The target was ribosome maturation factor RimM.

Target sequence: MQLVVGRIGRPHGVRGDVTVEVRTDDPELRFAVGTPVATDPADRGPLVVTGRRWHKGVLLLTFEGVTDRDAAEELRGTMLVIDSSEVTPSDDPDEFHDHQLIGLAVETVSGEAVGEVEDVLHHGQDLLVVRRKGQEDALIPFVRALVPEVDVEAGRLVVDPPEGLL

Starting nanobody, numbered sequentially along the chain: QVQLVESGGGLVQAGGSLRLSCTASGRTSSIFAMAWFRQAPGKEREFLATVKWKSGSAYYMDSVKGRFTISRDKGKNTVYLQMDSLKPEDTAVYYCTAFARPERLREYWGQGTQVTVSS

Predicted complex (target, then binder):
Amino acid sequence: MQLVVGRIGRPHGVRGDVTVEVRTDDPELRFAVGTPVATDPADRGPLVVTGRRWHKGVLLLTFEGVTDRDAAEELRGTMLVIDSSEVTPSDDPDEFHDHQLIGLAVETVSGEAVGEVEDVLHHGQDLLVVRRKGQEDALIPFVRALVPEVDVEAGRLVVDPPEGLL
Amino acid sequence: QVQLVESGGGLVQAGGSLRLSCTASGRTSSIFAMAWFRQAPGKEREFLATVKWKSGSAYYMDSVKGRFTISRDKGKNTVYLQMDSLKPEDTAVYYCTAFARPERLREYWGQGTQVTVSS
């Protein structure tokens, strides 16, 4: 399974730097200098990271062979990806990676179907975005009080939200 | 696109109160939830509370439960954060966020409003 760890944005400067929208909790690991990084579309990569720096809160990368603005522009919109097998499972039973959560069927503690985890947001607090059939999405903070059970092997996640939160 | 404008921040003594407002404009019809976050200097952004746009139901993190109240006025496209019993630890930039799904999930963030609680 491919997991997106970043998205290449606009060129920065004239020497091949690109901005990167970070979509991983481990940018130091995923974008280490010397690391070949796969891409989507695949024919734009792999890209070997030659430089990494933060500039005013924005991640900048350089890649082998991408040394001017025109080459950097060709990469705009490219997704930087890994295979899910490269993600180390947590040994804390309450810690889950996004790819384990996305796609899980969501039901209430009473067994009523709610929908499916569409996305996981990371803003200091993990938030589940649950896509519902014929209804608005639900935003559910990923805390034990609201998510008492996660069963990745069964493809199921149980929620217990206050009435109306769904 | 949606624009969010926060207001109501300022300086307040410990134990005091402030009410923050955030007004959404633009293509607001697909908003399903709004939320408040805060970020103190040198700390990670902290989620505080969310309100479901249609129902008005709210959820609060323990750090603010009982002291803060999130509410919304659908007619004004506005979410509020009533902050009571303020502590110096509440000093932060407060951000309003809207979550919407027109064709795909969108997160909209305000510019932030500073709240400073003096001891």

Every structure and binding effect described here was computed rather than measured.

The first trial swapped the binder's Ser57 to Asn and Tyr59 to Asp, both in CDR2. Predicted binding trailed that of the starting design, which remained the baseline. Position 57 traded the target's Gly164 for Leu165, while Asp59 kept Pro141 and Leu146 but lost Pro162. A short, charged side chain probably suited that nonpolar patch poorly, though either swap could have been responsible.

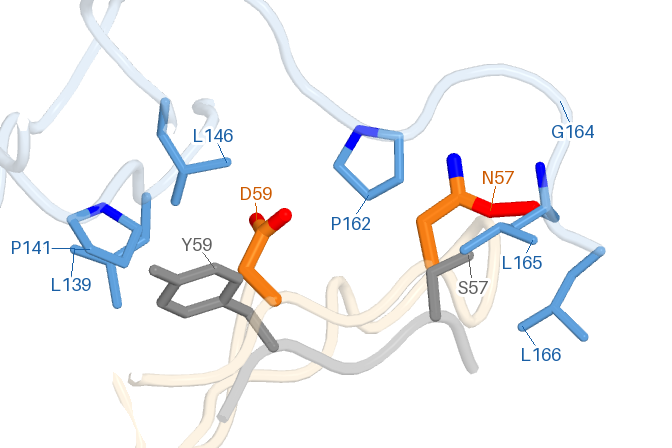
Ser57 to Asn and Tyr59 to Asp, with old side chains gray, new ones orange, and target residues including Pro141, Pro162 and Leu165 blue. In every panel, a dashed line is a polar contact in that particular model; the text follows the consensus of the predictions, so the two can differ.

The second trial swapped Tyr59 to Leu and, in CDR3, Phe99 to Leu. The model indicated greatly impaired binding and could not place the binder reliably. Phe99 had rested against the target's Leu121 and Leu139. Both swaps preserved hydrophobicity, suggesting that ring size or shape mattered at one or both positions.

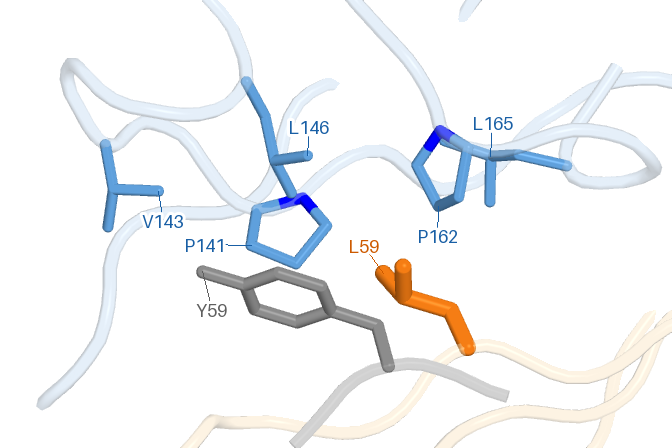
Tyr59 to Leu beside target Pro141, Leu146 and Pro162.

If Lys52 in CDR2 were swapped to Ile, the third trial predicted, binding would be severely compromised. The lysine had formed a salt bridge with the target's Glu136 and touched Leu166, although it lay near the like-charged Arg132. No dependable structure emerged, but losing its long, polar side chain may have outweighed any relief from repulsion.

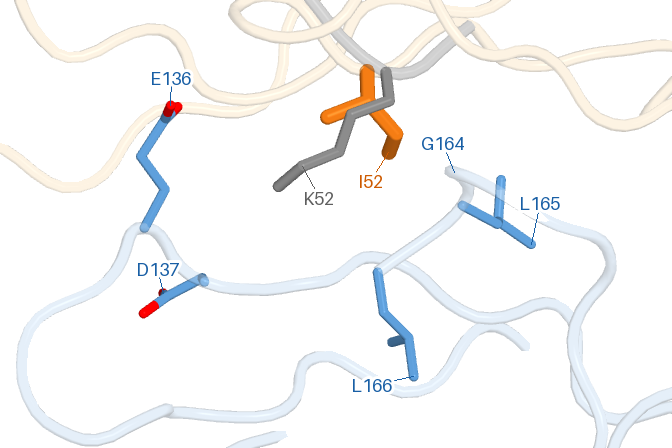
Lys52 to Ile beside target Glu136, Leu165 and Leu166.

Swapping Tyr59 to Arg rendered the binder far less potent in the fourth trial's prediction, and left its placement uncertain. The tyrosine had lain against the target's Pro141, Leu146 and Pro162, nonpolar residues that presumably offered little compensation for burying a charge.

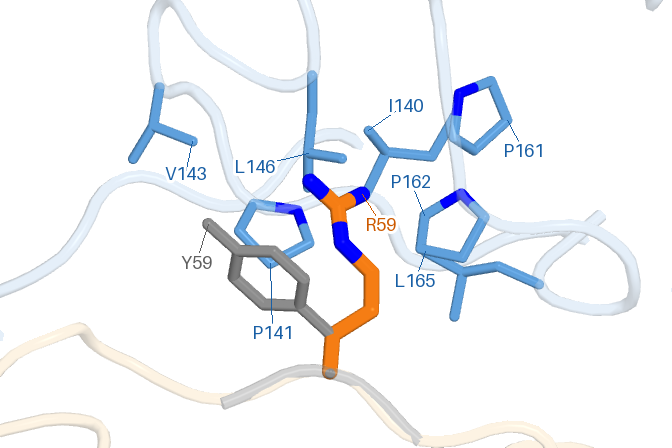
Tyr59 to Arg, overlaid on the baseline pose, near target Pro141, Leu146 and Pro162.

When the binder took on Glu107 to Gln in CDR3, its expected engagement was sharply impaired. The glutamate had touched the target's Leu121 and hydrogen-bonded to His123. Glutamine is similar in size and can also hydrogen-bond, so the negative charge may have mattered, although the new contacts could not be established.

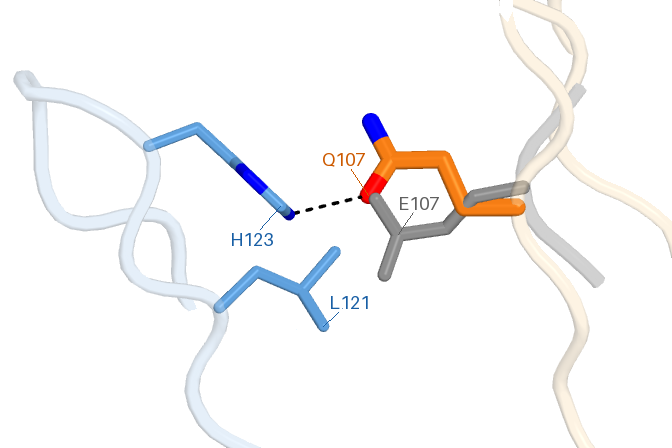
Glu107 to Gln beside target Leu121 and His123.

The sixth trial paired Phe32 to Lys in CDR1 with Leu105 to Val in CDR3. Computed binding fell far behind the baseline, without a convincing bound arrangement. Phe32 had leaned on the target's Glu136 and Asp137, and Leu105 on Asp119, Leu121 and Val129. The missing ring, valine's shorter reach, or both could have loosened the fit.

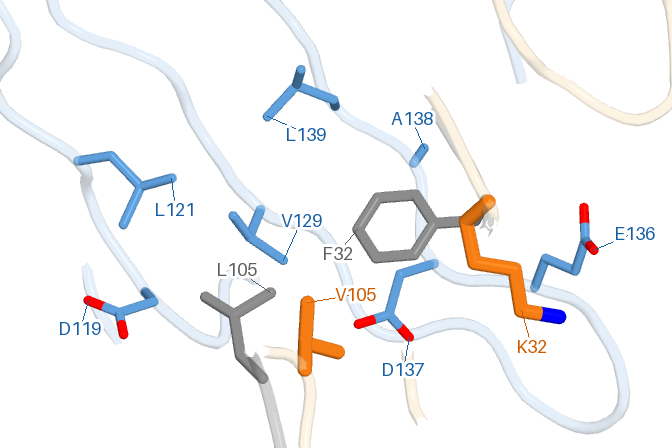
Phe32 to Lys and Leu105 to Val, overlaid on the baseline pose, near target Leu121, Val129, Glu136 and Asp137.

For Phe32 to Ile alone, the model reported much weaker binding and no settled orientation. Hydrophobicity was apparently insufficient here: a flat ring may have lain along the target's Glu136 and Asp137 in a way that a branched side chain could not.

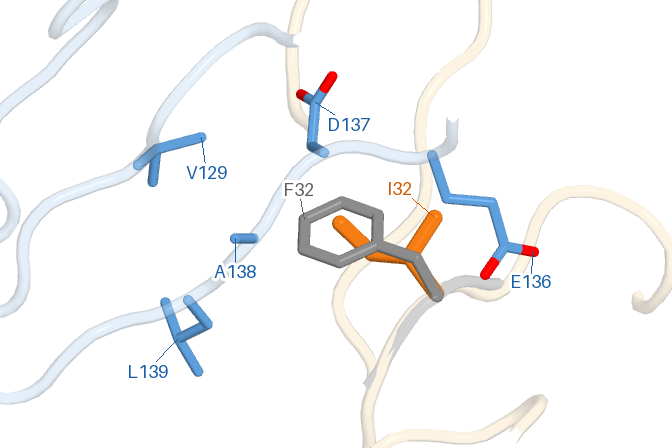
Phe32 to Ile, overlaid on the baseline pose, near target Glu136 and Asp137.

Were Phe32 to Lys combined with Ser55 to Arg in CDR2, the eighth trial suggested, binding would suffer badly. Ser55 had only grazed the target's Gly164, and the new contacts were unresolved. Lysine might seem a natural partner for the target's acidic Glu136 and Asp137, yet neither variant carrying it showed a benefit.

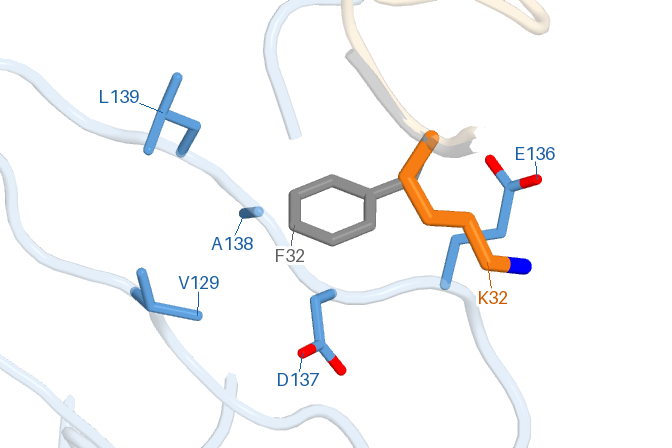
Phe32 to Lys, overlaid on the baseline pose, near target Glu136, Asp137 and Leu139.

Swapping Ser57 to Asp and Phe99 to Asn made the binder much less potent in the ninth trial's calculation, with no trustworthy complex. The small, polar asparagine was probably a poor substitute for a ring against the target's Leu121 and Leu139, but added charge near Gly164 could also have contributed.

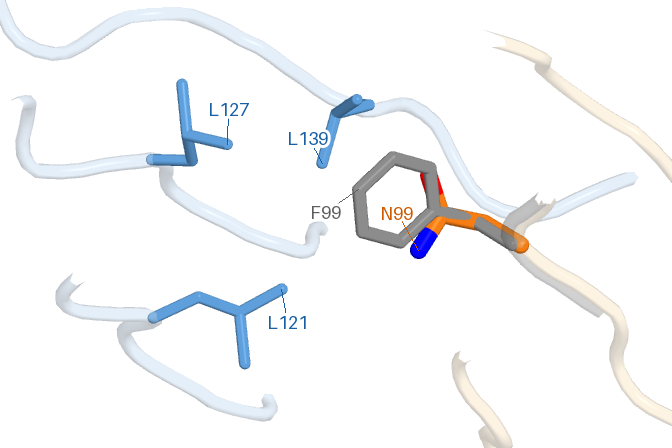
Phe99 to Asn, overlaid on the baseline pose, near target Leu121, Leu127 and Leu139.

With Tyr59 to Asn and Glu107 to Trp, modelled engagement dropped steeply, and the starting design remained the baseline. The variant could not be positioned with confidence. It lacked both the ring against the target's Pro141 and the carboxylate bonded to His123, and either loss might have been costly.

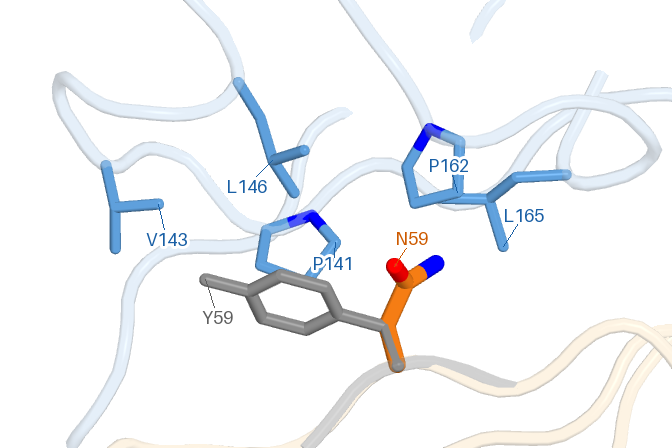
Tyr59 to Asn, overlaid on the baseline pose, near target Pro141, Leu146 and Pro162.

The eleventh trial swapped Tyr59 to Phe and Leu105 to Phe. Predicted binding surpassed the baseline, and both swaps were carried forward. Phe59 kept the tyrosine's partners and added the target's Leu165. Phe105 retained Leu121 and Val129 but left Asp119, while the binder's Glu107 lost touch with Leu121. Rings plausibly fitted both nonpolar patches well, though neither swap could be credited alone.

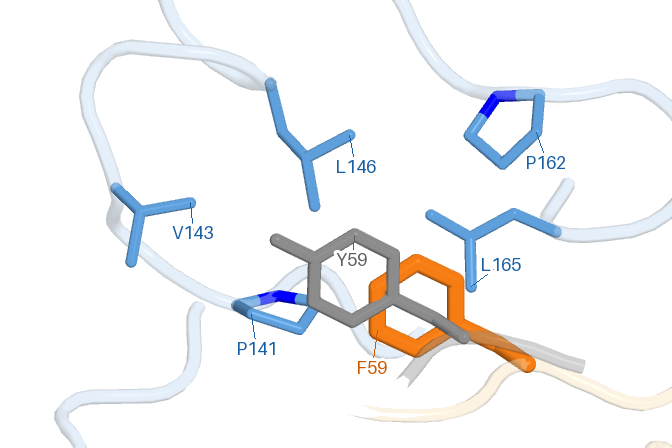
Tyr59 to Phe beside target Pro141, Leu146, Pro162 and Leu165.

For Ser57 to Phe, the model returned improved binding, making this variant the baseline. Serine had met only the target's Gly164, whereas the ring spanned Pro162, Glu163, Gly164 and Leu165. Broader coverage of this loop likely explained the gain. Elsewhere, the binder's Lys52 shifted its packing from the target's Leu166 to Leu165, and the binder's Met61 lost contact with Pro141.

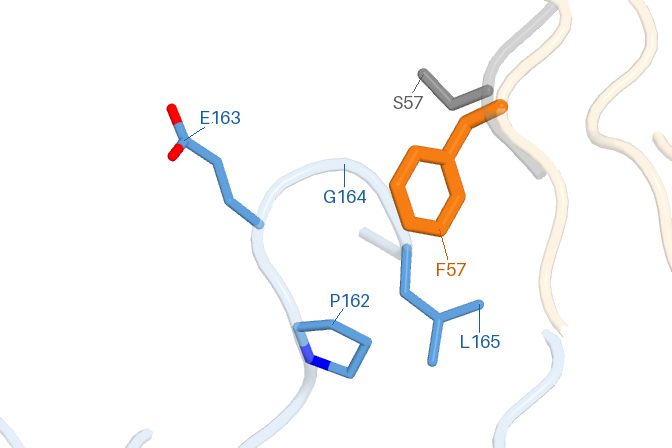
Ser57 to Phe beside target Pro162, Glu163, Gly164 and Leu165.

If Phe57 were swapped to Ile and Phe105 back to Leu, the next trial predicted, binding would be heavily compromised. Ile57 reached only the target's Gly164, and Leu105 resumed its original contacts. The binder's Lys52 gained a hydrogen bond to the target's Leu165 backbone, and Met61 regained Pro141, but these apparently could not offset removing the two rings.

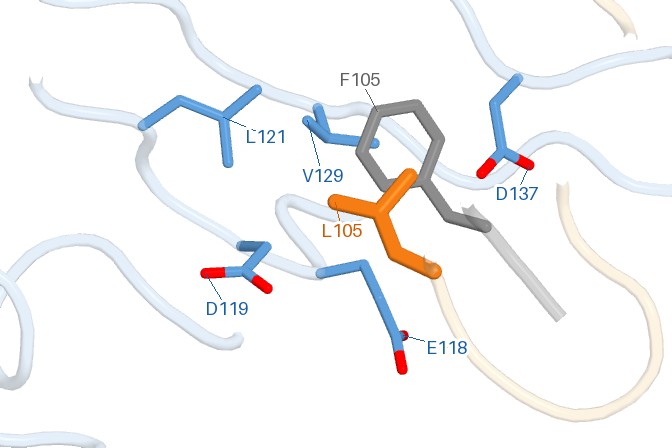
Phe105 to Leu beside target Asp119, Leu121 and Val129.

Swapping Phe32 to Asn and Phe57 to Glu left predicted potency far below the baseline. Asn32 kept the target's Glu136 but lost Asp137, against which the binder's Arg101 also stopped packing. Glu57 merely brushed the target's Gly164 and Leu166, while the binder's Lys52 and Met61 returned to their earlier partners. Reduced aromatic packing was again a plausible cause.

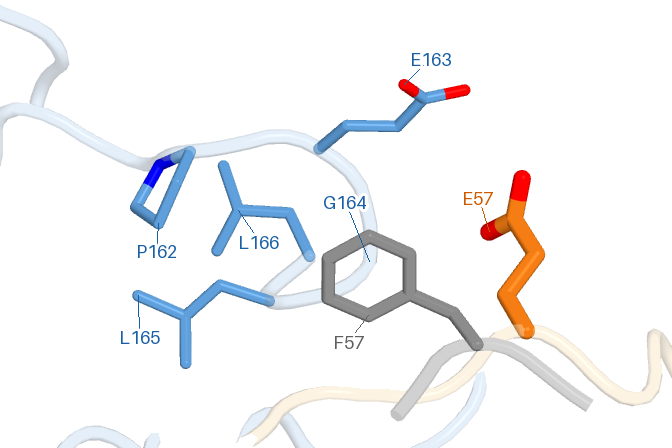
Phe57 to Glu beside target Pro162, Glu163, Gly164 and Leu166.

When the binder took on Ala33 to Val in CDR1 and Phe59 back to Tyr, its expected engagement was enhanced, and both swaps entered the baseline. Ala33 had made no consistent contact, and Val33 only skimmed the target's Leu139. Tyr59 kept all of phenylalanine's partners, including Leu165. The binder's Lys52 no longer sat near the target's Arg132, perhaps easing repulsion, but the contacts did not clearly explain the gain.

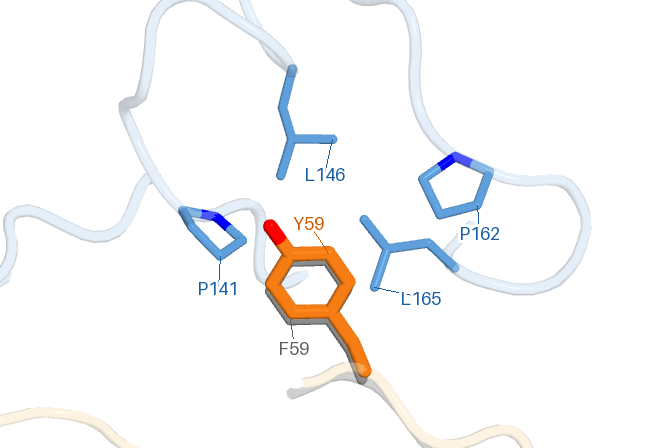
Phe59 to Tyr beside target Pro141, Leu146, Pro162 and Leu165.

The sixteenth trial swapped Glu107 to Ser. Computed binding lagged far behind the baseline, so glutamate stayed. Serine lost the hydrogen bond to the target's His123 and found no stable partner. Together with the glutamine result, this suggested a need for charge as well as reach.

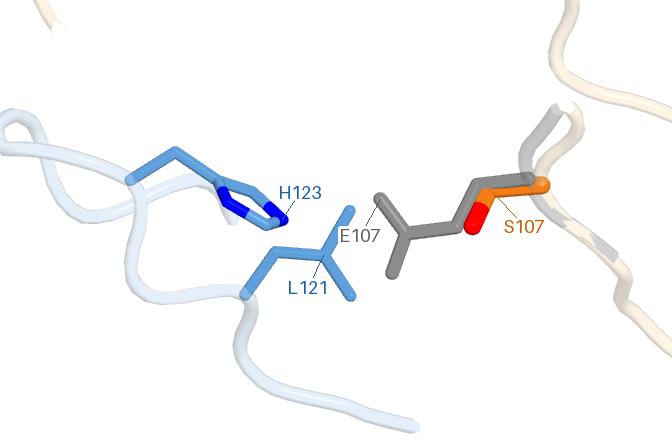
Glu107 to Ser beside target Leu121 and His123.

The best design carried Ala33 to Val, Ser57 to Phe and Leu105 to Phe. It was predicted to bind far better than the starting nanobody, through a confidently modelled interface.

Final sequence: QVQLVESGGGLVQAGGSLRLSCTASGRTSSIFVMAWFRQAPGKEREFLATVKWKSGFAYYMDSVKGRFTISRDKGKNTVYLQMDSLKPEDTAVYYCTAFARPERFREYWGQGTQVTVSS

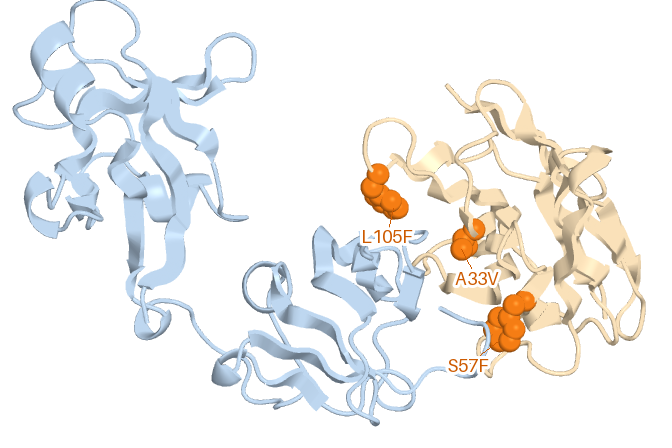
The final complex, with the target pale blue, the binder pale orange, and the binder's Val33, Phe57 and Phe105 side chains as orange spheres.

Overall, the predictions favored aromatic side chains on RimM's largely nonpolar patches: Phe57 along the target loop from Pro162 to Leu165, Tyr or Phe at 59 against Pro141 and Leu146, Phe99 against Leu121 and Leu139, and Phe105 against Leu121 and Val129. Only the gain from Phe57 was isolated, since positions 33, 99 and 105 changed only in paired swaps.

They also favored keeping Phe32 against the target's Glu136 and Asp137, Glu107 bonded to His123, and Lys52, which ended up hydrogen-bonded to the Leu166 backbone. Among untested binder residues, Arg101 formed salt bridges with the target's Glu118 and Asp137, framework residues Phe37, Arg45 and Trp109 gathered around His123, and Phe47 met Gln125, Leu127 and Pro141. The swaps to avoid, by these predictions, were those that neutralized Lys52 or Glu107, or replaced an interface ring with an aliphatic, polar or charged side chain.